Mutating an antibody Fv against ribose 5-phosphate isomerase

The target is ribose 5-phosphate isomerase from Clostridium.

Target sequence: MYNADKYKKIIDIICSIKGIDENELCKILKDKDLKYLLFLFLKKYKCDNLERISRDFFINNKKVVNYNFRKAQEKLLINSQFREIYFEIEKEIEK

Starting Fv, numbered sequentially along each chain: VH: DVQLQESGPGLVKPSQSLSLTCTVTGYSITSAFYLNWIRQFPGNKLEWMGYINLFGSTSYNPSLKSRISITRDTSKNQFFLQLNSVTTEDTATYYCAIIDFSSSYWGQGTLVTVSA VL: DIVLTQSPTIMSVSPGEKVTLTCSASSSVSGSFLYWYQQKPGSSPKVWIYSASNLASGVPARFSGSGSGTSYSLTISSMEAEDAASYFCLQTYYGRWTFGGGTKLELK

The two are predicted to dock like this:
Amino acid sequence: MYNADKYKKIIDIICSIKGIDENELCKILKDKDLKYLLFLFLKKYKCDNLERISRDFFINNKKVVNYNFRKAQEKLLINSQFREIYFEIEKEIEK
Amino acid sequence: DVQLQESGPGLVKPSQSLSLTCTVTGYSITSAFYLNWIRQFPGNKLEWMGYINLFGSTSYNPSLKSRISITRDTSKNQFFLQLNSVTTEDTATYYCAIIDFSSSYWGQGTLVTVSA
Amino acid sequence: DIVLTQSPTIMSVSPGEKVTLTCSASSSVSGSFLYWYQQKPGSSPKVWIYSASNLASGVPARFSGSGSGTSYSLTISSMEAEDAASYFCLQTYYGRWTFGGGTKLELK
């Protein structure tokens, strides 16, 4: 079920939900829940290479990516409301 | 089957507030990406008024400025419109709608007349 | 603030003829955020086409959607009586949504 072109779709869905323009992608990083959803889905669909992330989000440190992914996994396990949001977005990505 | 039903007063006086309720059955509003209010003026023009998203965050049409408020009550599976300081130009049919990326569900609409 | 312009406001078409409705955007819009709605008198709008070219469930195959950037169209390959309705385009660009002014399609 993994598709190399999921990167753009993930970003489009996340931007659409919060009204973030395509030229304002860094606003995703300023919203903790959006940032966590971003890293969860980039990892899930194997779109988490540093070249893409550094180009669009100016993150050049793999430790930052790994840290946020771990924090996002913790929230997914603990917070049912966040988990419901995650599953709704996942369903849309898979369409 | 998914159903949306608008309810509220059909007549409102100028300068007062318009309040509407959308009651949703057959679909949990916590699963909706966008819970919308849309109005249709005499002459059939449609205007998107705003939404509340699955995070509970809102986005509003700039033309309505700070007159509009959209809220939800997930325990009642309802969401609400408040439009303040109405004028006769706010006379329209008001729809609530769940508009997702590939599907939409609309109420039947309720006419609200703003008249002295 | 994206303005969607639909022209003409009213279009009369004979049965069996091809119909093309247009929606022009004041600035570029991703097709993923471009929708067409059909509305008949006395009814609420129904999504007809989503993501510029995907037919909604139950929409007859004679309908198609196309376009990109600032120019989008809805096409009916052969006009039928049941297709007479008002058609609206909608863009949902990152939380700022606008409808086109609509085209009323009439059977001649």

Every structure and binding effect here is predicted by computation; none is measured in a laboratory.

The first trial changes VH tyrosine 34 to aspartate, VH tyrosine 51 to glutamine, VH serine 57 to isoleucine and VL phenylalanine 33 to leucine. VH Tyr34 hydrogen-bonds to the target's Ser16 and Ile17, VL Phe33 rests against Asp12 and Ser16, and the other two only graze the target. The result is a large predicted loss. No reliable bound structure emerges, and we cannot single out one mutation.

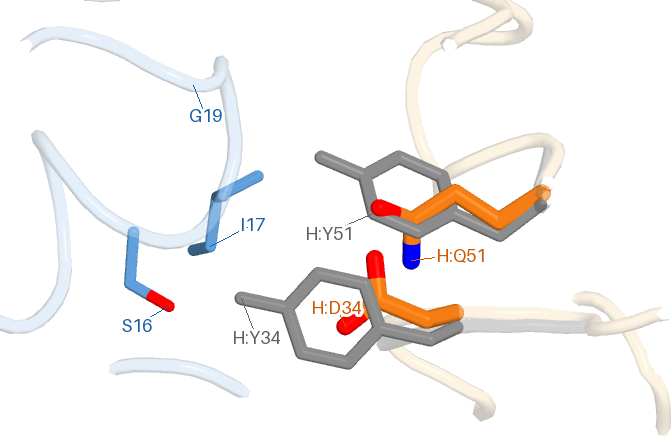
VH Tyr34 to aspartate and Tyr51 to glutamine on the earlier pose, with old side chains gray, new ones orange, and target Ser16, Ile17 and Gly19 blue. Each close-up shows one of several predicted models, with close polar atoms joined by dashes; a bond that most other predictions lack is treated as absent in the text.

Next comes VL tyrosine 93 to isoleucine, replacing a ring that lies against the target's Asp21. This variant is far less likely to bind than the start, by the model. It cannot be placed with confidence, and that one contact hardly explains so large an effect.

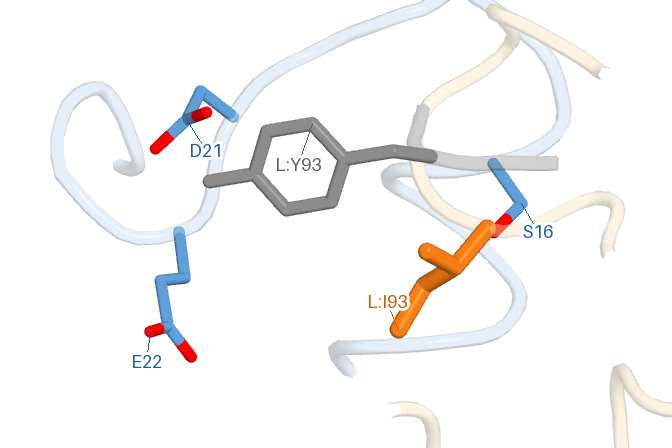
VL Tyr93 to isoleucine, with target Ser16, Asp21 and Glu22.

The third trial takes VH phenylalanine 33 to asparagine and VH leucine 54 to asparagine. The phenylalanine touches the target's Ile17, Glu88, Ile89 and Glu92, and the leucine touches Ile17 and Ile85. The calculation strongly disfavors the pair, finding no convincing complex. Small polar amides are probably poor partners for a patch of isoleucines.

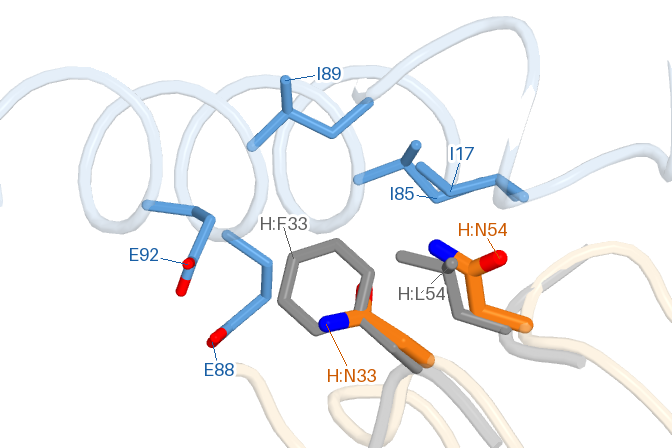
VH Phe33 and Leu54 to asparagine on the earlier pose, near target Ile17, Ile85 and Ile89.

Now consider VH tyrosine 34 to phenylalanine, which removes only the hydroxyl that bonds to the target's Ser16 and Ile17. This is a predicted gain, and it becomes the running best. The ring still touches both residues. Elsewhere a few contacts lapse, but VH Tyr51 bonds to the backbone of target Gly19, VH Phe101 reaches Ile17 and VL Phe33 reaches Ile13. Perhaps the hydroxyl's bonds do not repay the cost of taking it out of water.

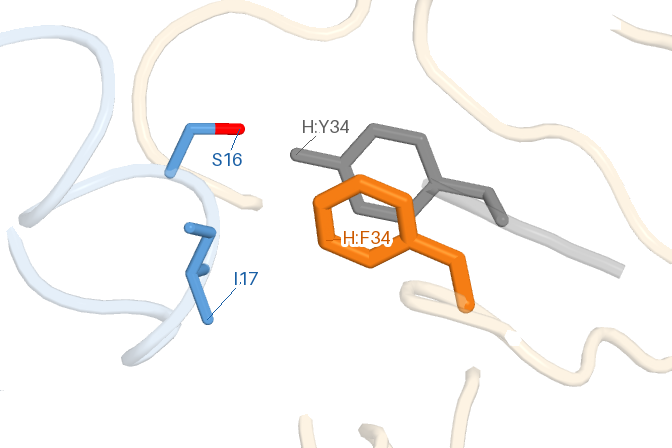
VH Tyr34 to phenylalanine, with target Ser16 and Ile17.

On that background, the fifth trial changes VH tyrosine 51 to asparagine, VH phenylalanine 101 to tyrosine, VL tyrosine 50 to threonine and VL tyrosine 94 to glycine. In that order, the old residues bond to the target's Ser16 and Gly19 backbone; cover Ile13, Ile17 and Glu92; brush Lys95; and span Asp12, Cys15 and residues 20 to 22. The predicted loss is large, with no dependable placement. Losing three rings at once may strip away too much packing.

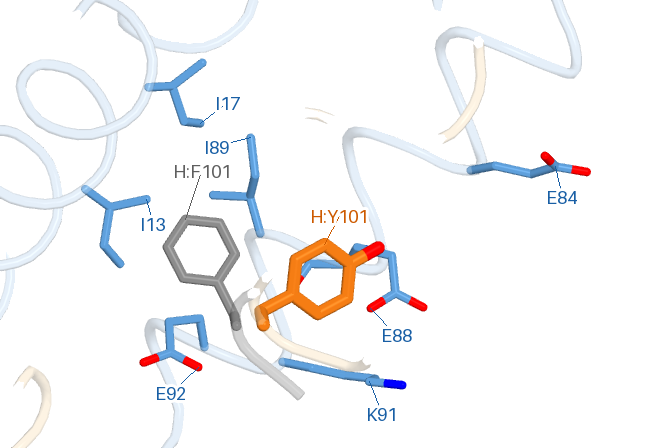
VH Phe101 to tyrosine on the earlier pose, near target Ile13, Ile17 and Glu92.

The next mutation is VH phenylalanine 33 to leucine, where the ring now covers the target's Ile17, Ile85, Glu88 and Ile89. By the model, binding becomes less likely. Leucine packs only against target Glu92, and hydrogen bonds from VH Tyr51 and VL Tyr93 disappear. Being hydrophobic seems insufficient here; the patch probably needs the breadth of a ring.

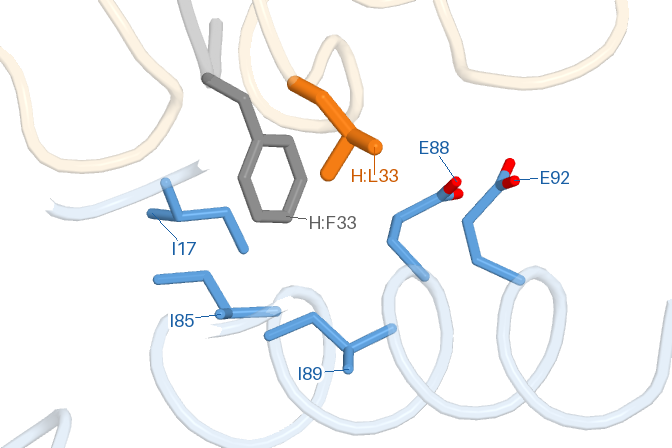
VH Phe33 to leucine, with target Ile17, Ile85, Glu88, Ile89 and Glu92.

Trial seven pairs VH leucine 35 to tryptophan with VL serine 32 to valine. The leucine has no lasting contact with the target, and the serine just skims its Lys9 and Glu92. This is heavily disfavored by the calculation, and the binding mode is unresolved. Contacts offer little explanation, though tryptophan might crowd the antibody's own interior.

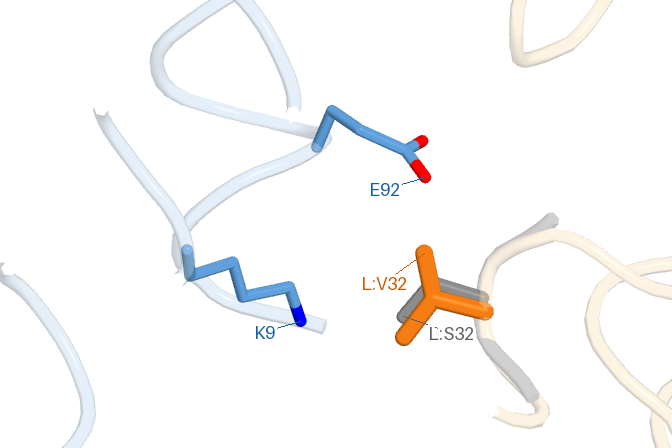
VL Ser32 to valine on the earlier pose, near target Lys9 and Glu92.

Then we have VH phenylalanine 55 to glutamate, with VL serine 32 to arginine at that same lightly engaged position. The phenylalanine lies against the target's Ile17, Asp33, Leu34 and Ile85. A large predicted loss follows, without a trustworthy structure. A carboxylate plausibly sits badly among hydrophobic residues and beside an aspartate, although the arginine may contribute.

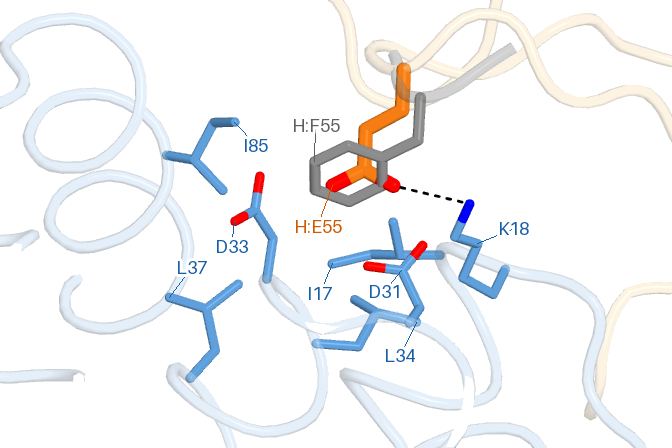
VH Phe55 to glutamate, with target Ile17, Asp33, Leu34 and Ile85.

The ninth trial changes VH tyrosine 51 to aspartate and, in VL, serine 32 to aspartate, phenylalanine 33 to isoleucine and tyrosine 50 to asparagine. VH Tyr51 bonds to the target's backbone, VL Phe33 covers its Asp12 and Ile13, and the others make glancing contact. The model finds this much less likely to bind and settles on no pose. Lost rings and added negative charge near an acidic surface could both matter.

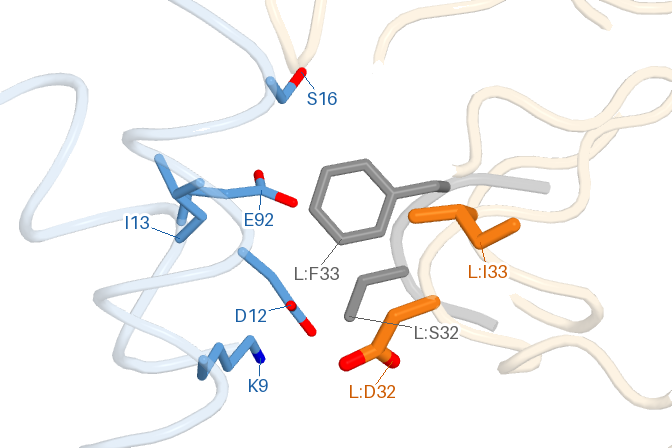
VL Phe33 to isoleucine and Ser32 to aspartate on the earlier pose, near target Lys9, Asp12, Ile13 and Glu92.

What about VH leucine 54 to phenylalanine? The leucine currently touches the target's Ile85. The calculation disfavors the swap. The new ring reaches target Ile17 as well, but neighboring VH Phe55 loses that contact, suggesting that the two rings compete for space.

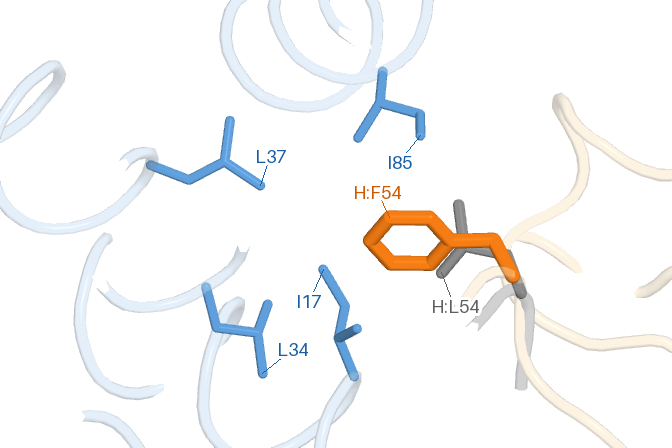
VH Leu54 to phenylalanine, with target Ile17, Leu34, Leu37 and Ile85.

Trial eleven combines VL serine 32 to asparagine with VL tyrosine 93 to isoleucine. The serine skims the target's Lys9 and Glu92, while the tyrosine now bonds to Lys8 and Asp12. The pair is favored by the calculation, and both join the running best. VL Asn32 hydrogen-bonds to the side chain and backbone of target Glu92, VL Ile93 makes only faint contact, and the VL Tyr94 backbone gains a bond to Ser16. The same isoleucine was a large predicted loss earlier, so its effect apparently depends on context, perhaps the asparagine or VH Phe34.

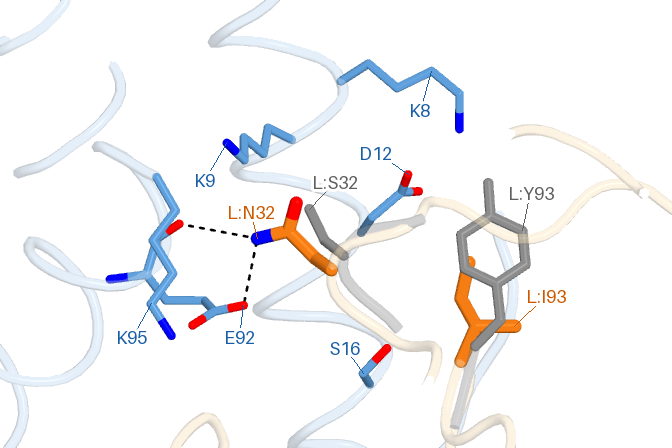
VL Tyr93 to isoleucine and Ser32 to asparagine, with target Lys8, Asp12, Ser16 and Glu92.

The twelfth trial changes VH asparagine 53 to aspartate, VH leucine 54 to isoleucine, VH aspartate 100 to lysine and VL tyrosine 94 to glycine. Beforehand, VH Asn53 bonds to the target's Ile17 backbone, VH Leu54 touches Ile85, and VH Asp100 has no consistent partner. VL Tyr94 bonds to target Asp12 and Glu22 and covers Cys15, Ile20 and Asp21. The outcome is a large predicted gain, and all four are carried forward.

The antibody shifts on the target. VH Asp53 forms a salt bridge with target Lys18, and VH Lys100 forms another with Glu88. VH Ile54 meets Ile85 and Glu88, VH Thr30 bonds to Glu84, and VL Gly94 bonds backbone to backbone with Gly19. Matched charges probably help, and glycine may let its loop approach more closely, but the credit belongs to the set.

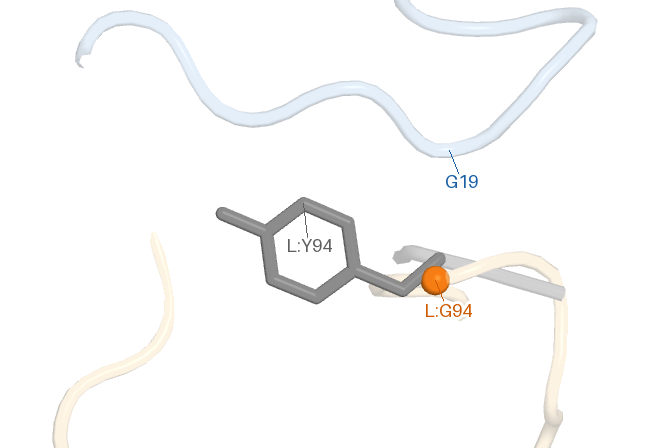
VL Tyr94 to glycine near target Gly19, with the old binder laid onto the new pose.

Next is VH aspartate 53 to glutamate, lengthening the partner of the target's Lys18 by one carbon. The variant is far less likely to bind, by the model. The salt bridge survives, but VL Gly94 loses its bond to target Gly19, and VL Phe33 moves from Gly19 and Asp21 to Ser16. The longer side chain may keep its own partner at the cost of displacing VL.

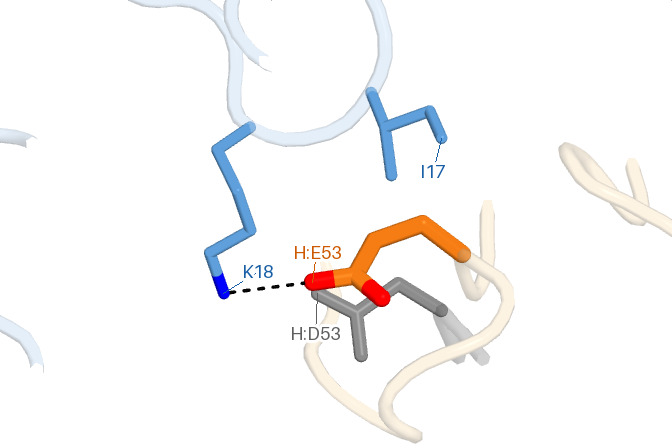
VH Asp53 to glutamate, with target Ile17 and Lys18.

Trial fourteen takes VH threonine 30 to tyrosine, VH isoleucine 54 to phenylalanine, VL threonine 92 to methionine and VL glycine 95 to leucine. The VH pair contacts the target's Glu84, Ile85 and Glu88, and the VL pair brushes the surface around Gly19. We get a large predicted loss and no credible complex. Every replacement is bigger, so crowding is a reasonable guess.

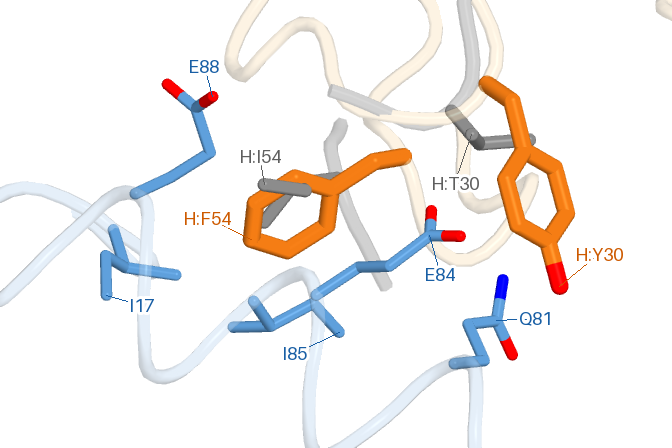
VH Ile54 to phenylalanine and Thr30 to tyrosine, with target Glu84, Ile85 and Glu88.

Now take VH phenylalanine 34 to tyrosine with VL glycine 95 to aspartate. The ring rests on the target's Ile17, and the glycine grazes Lys18 and Gly19. The calculation strongly disfavors this. The restored hydroxyl bonds to the target's Ser16 and Ile17 backbone, but VL Asp95 finds no stable partner, and VH Phe33 and Ile54 both leave Glu88. The new bonds apparently do not offset the lost packing, though either mutation could be responsible.

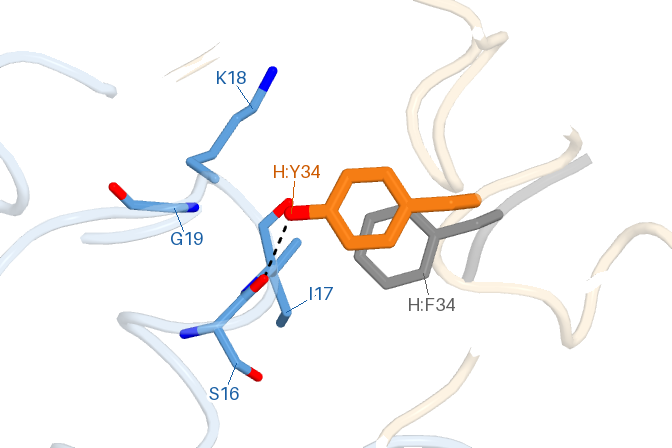
VH Phe34 to tyrosine, with target Ser16, Ile17, Lys18 and Gly19.

Trial sixteen changes VH isoleucine 54 to phenylalanine, VH serine 102 to proline, VL phenylalanine 33 to tryptophan and VL glycine 95 to valine. VH Ile54 touches the target's Ile85 and Glu88, VL Phe33 touches Gly19 and Asp21, and the others scarcely reach it. By the model, binding is much less likely, and no pose is secure. Added bulk or a loop constrained by proline could explain it.

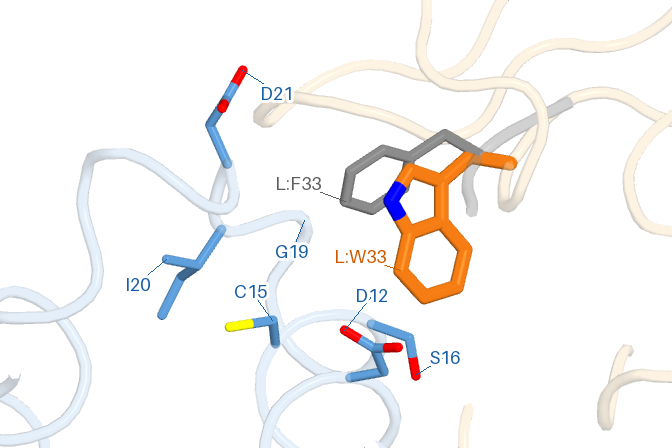
VL Phe33 to tryptophan, with target Ser16, Gly19 and Asp21.

The best design overall is therefore that of trial twelve, a large predicted gain over the start. It carries VH Phe34, Asp53, Ile54 and Lys100, with VL Asn32, Ile93 and Gly94, and its interface is modelled with confidence.

Final sequence: VH: DVQLQESGPGLVKPSQSLSLTCTVTGYSITSAFFLNWIRQFPGNKLEWMGYIDIFGSTSYNPSLKSRISITRDTSKNQFFLQLNSVTTEDTATYYCAIIKFSSSYWGQGTLVTVSA VL: DIVLTQSPTIMSVSPGEKVTLTCSASSSVSGNFLYWYQQKPGSSPKVWIYSASNLASGVPARFSGSGSGTSYSLTISSMEAEDAASYFCLQTIGGRWTFGGGTKLELK

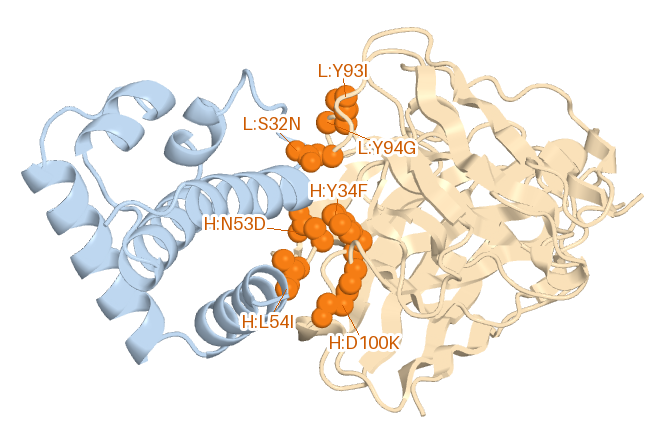
The whole final complex, target pale blue and binder pale orange, with side chains that differ from the start as orange spheres.

So what does this target want? The predictions favor aromatic cover for its hydrophobic patch: VH Phe33, Phe34, Phe55 and Phe101 surround target Ile17, with an aliphatic residue at VH 54 against Ile85. Around that core, they favor a combination of short, acidic VH Asp53 for target Lys18, basic VH Lys100 for Glu88, and VL Gly94 beside Gly19, where VL Phe33 also rests. Small polar residues complete the interface, with VH Thr30 bonding to target Glu84 and VL Asn32 now bonding to Asp12.

The predictions disfavor giving up the ring at VH 33, adding one at VH 54, keeping the hydroxyl at VH 34 or lengthening the acid at VH 53. More tentatively, since these came with other mutations, they argue against an acid at VH 55 and against replacing the glycine at VL 95.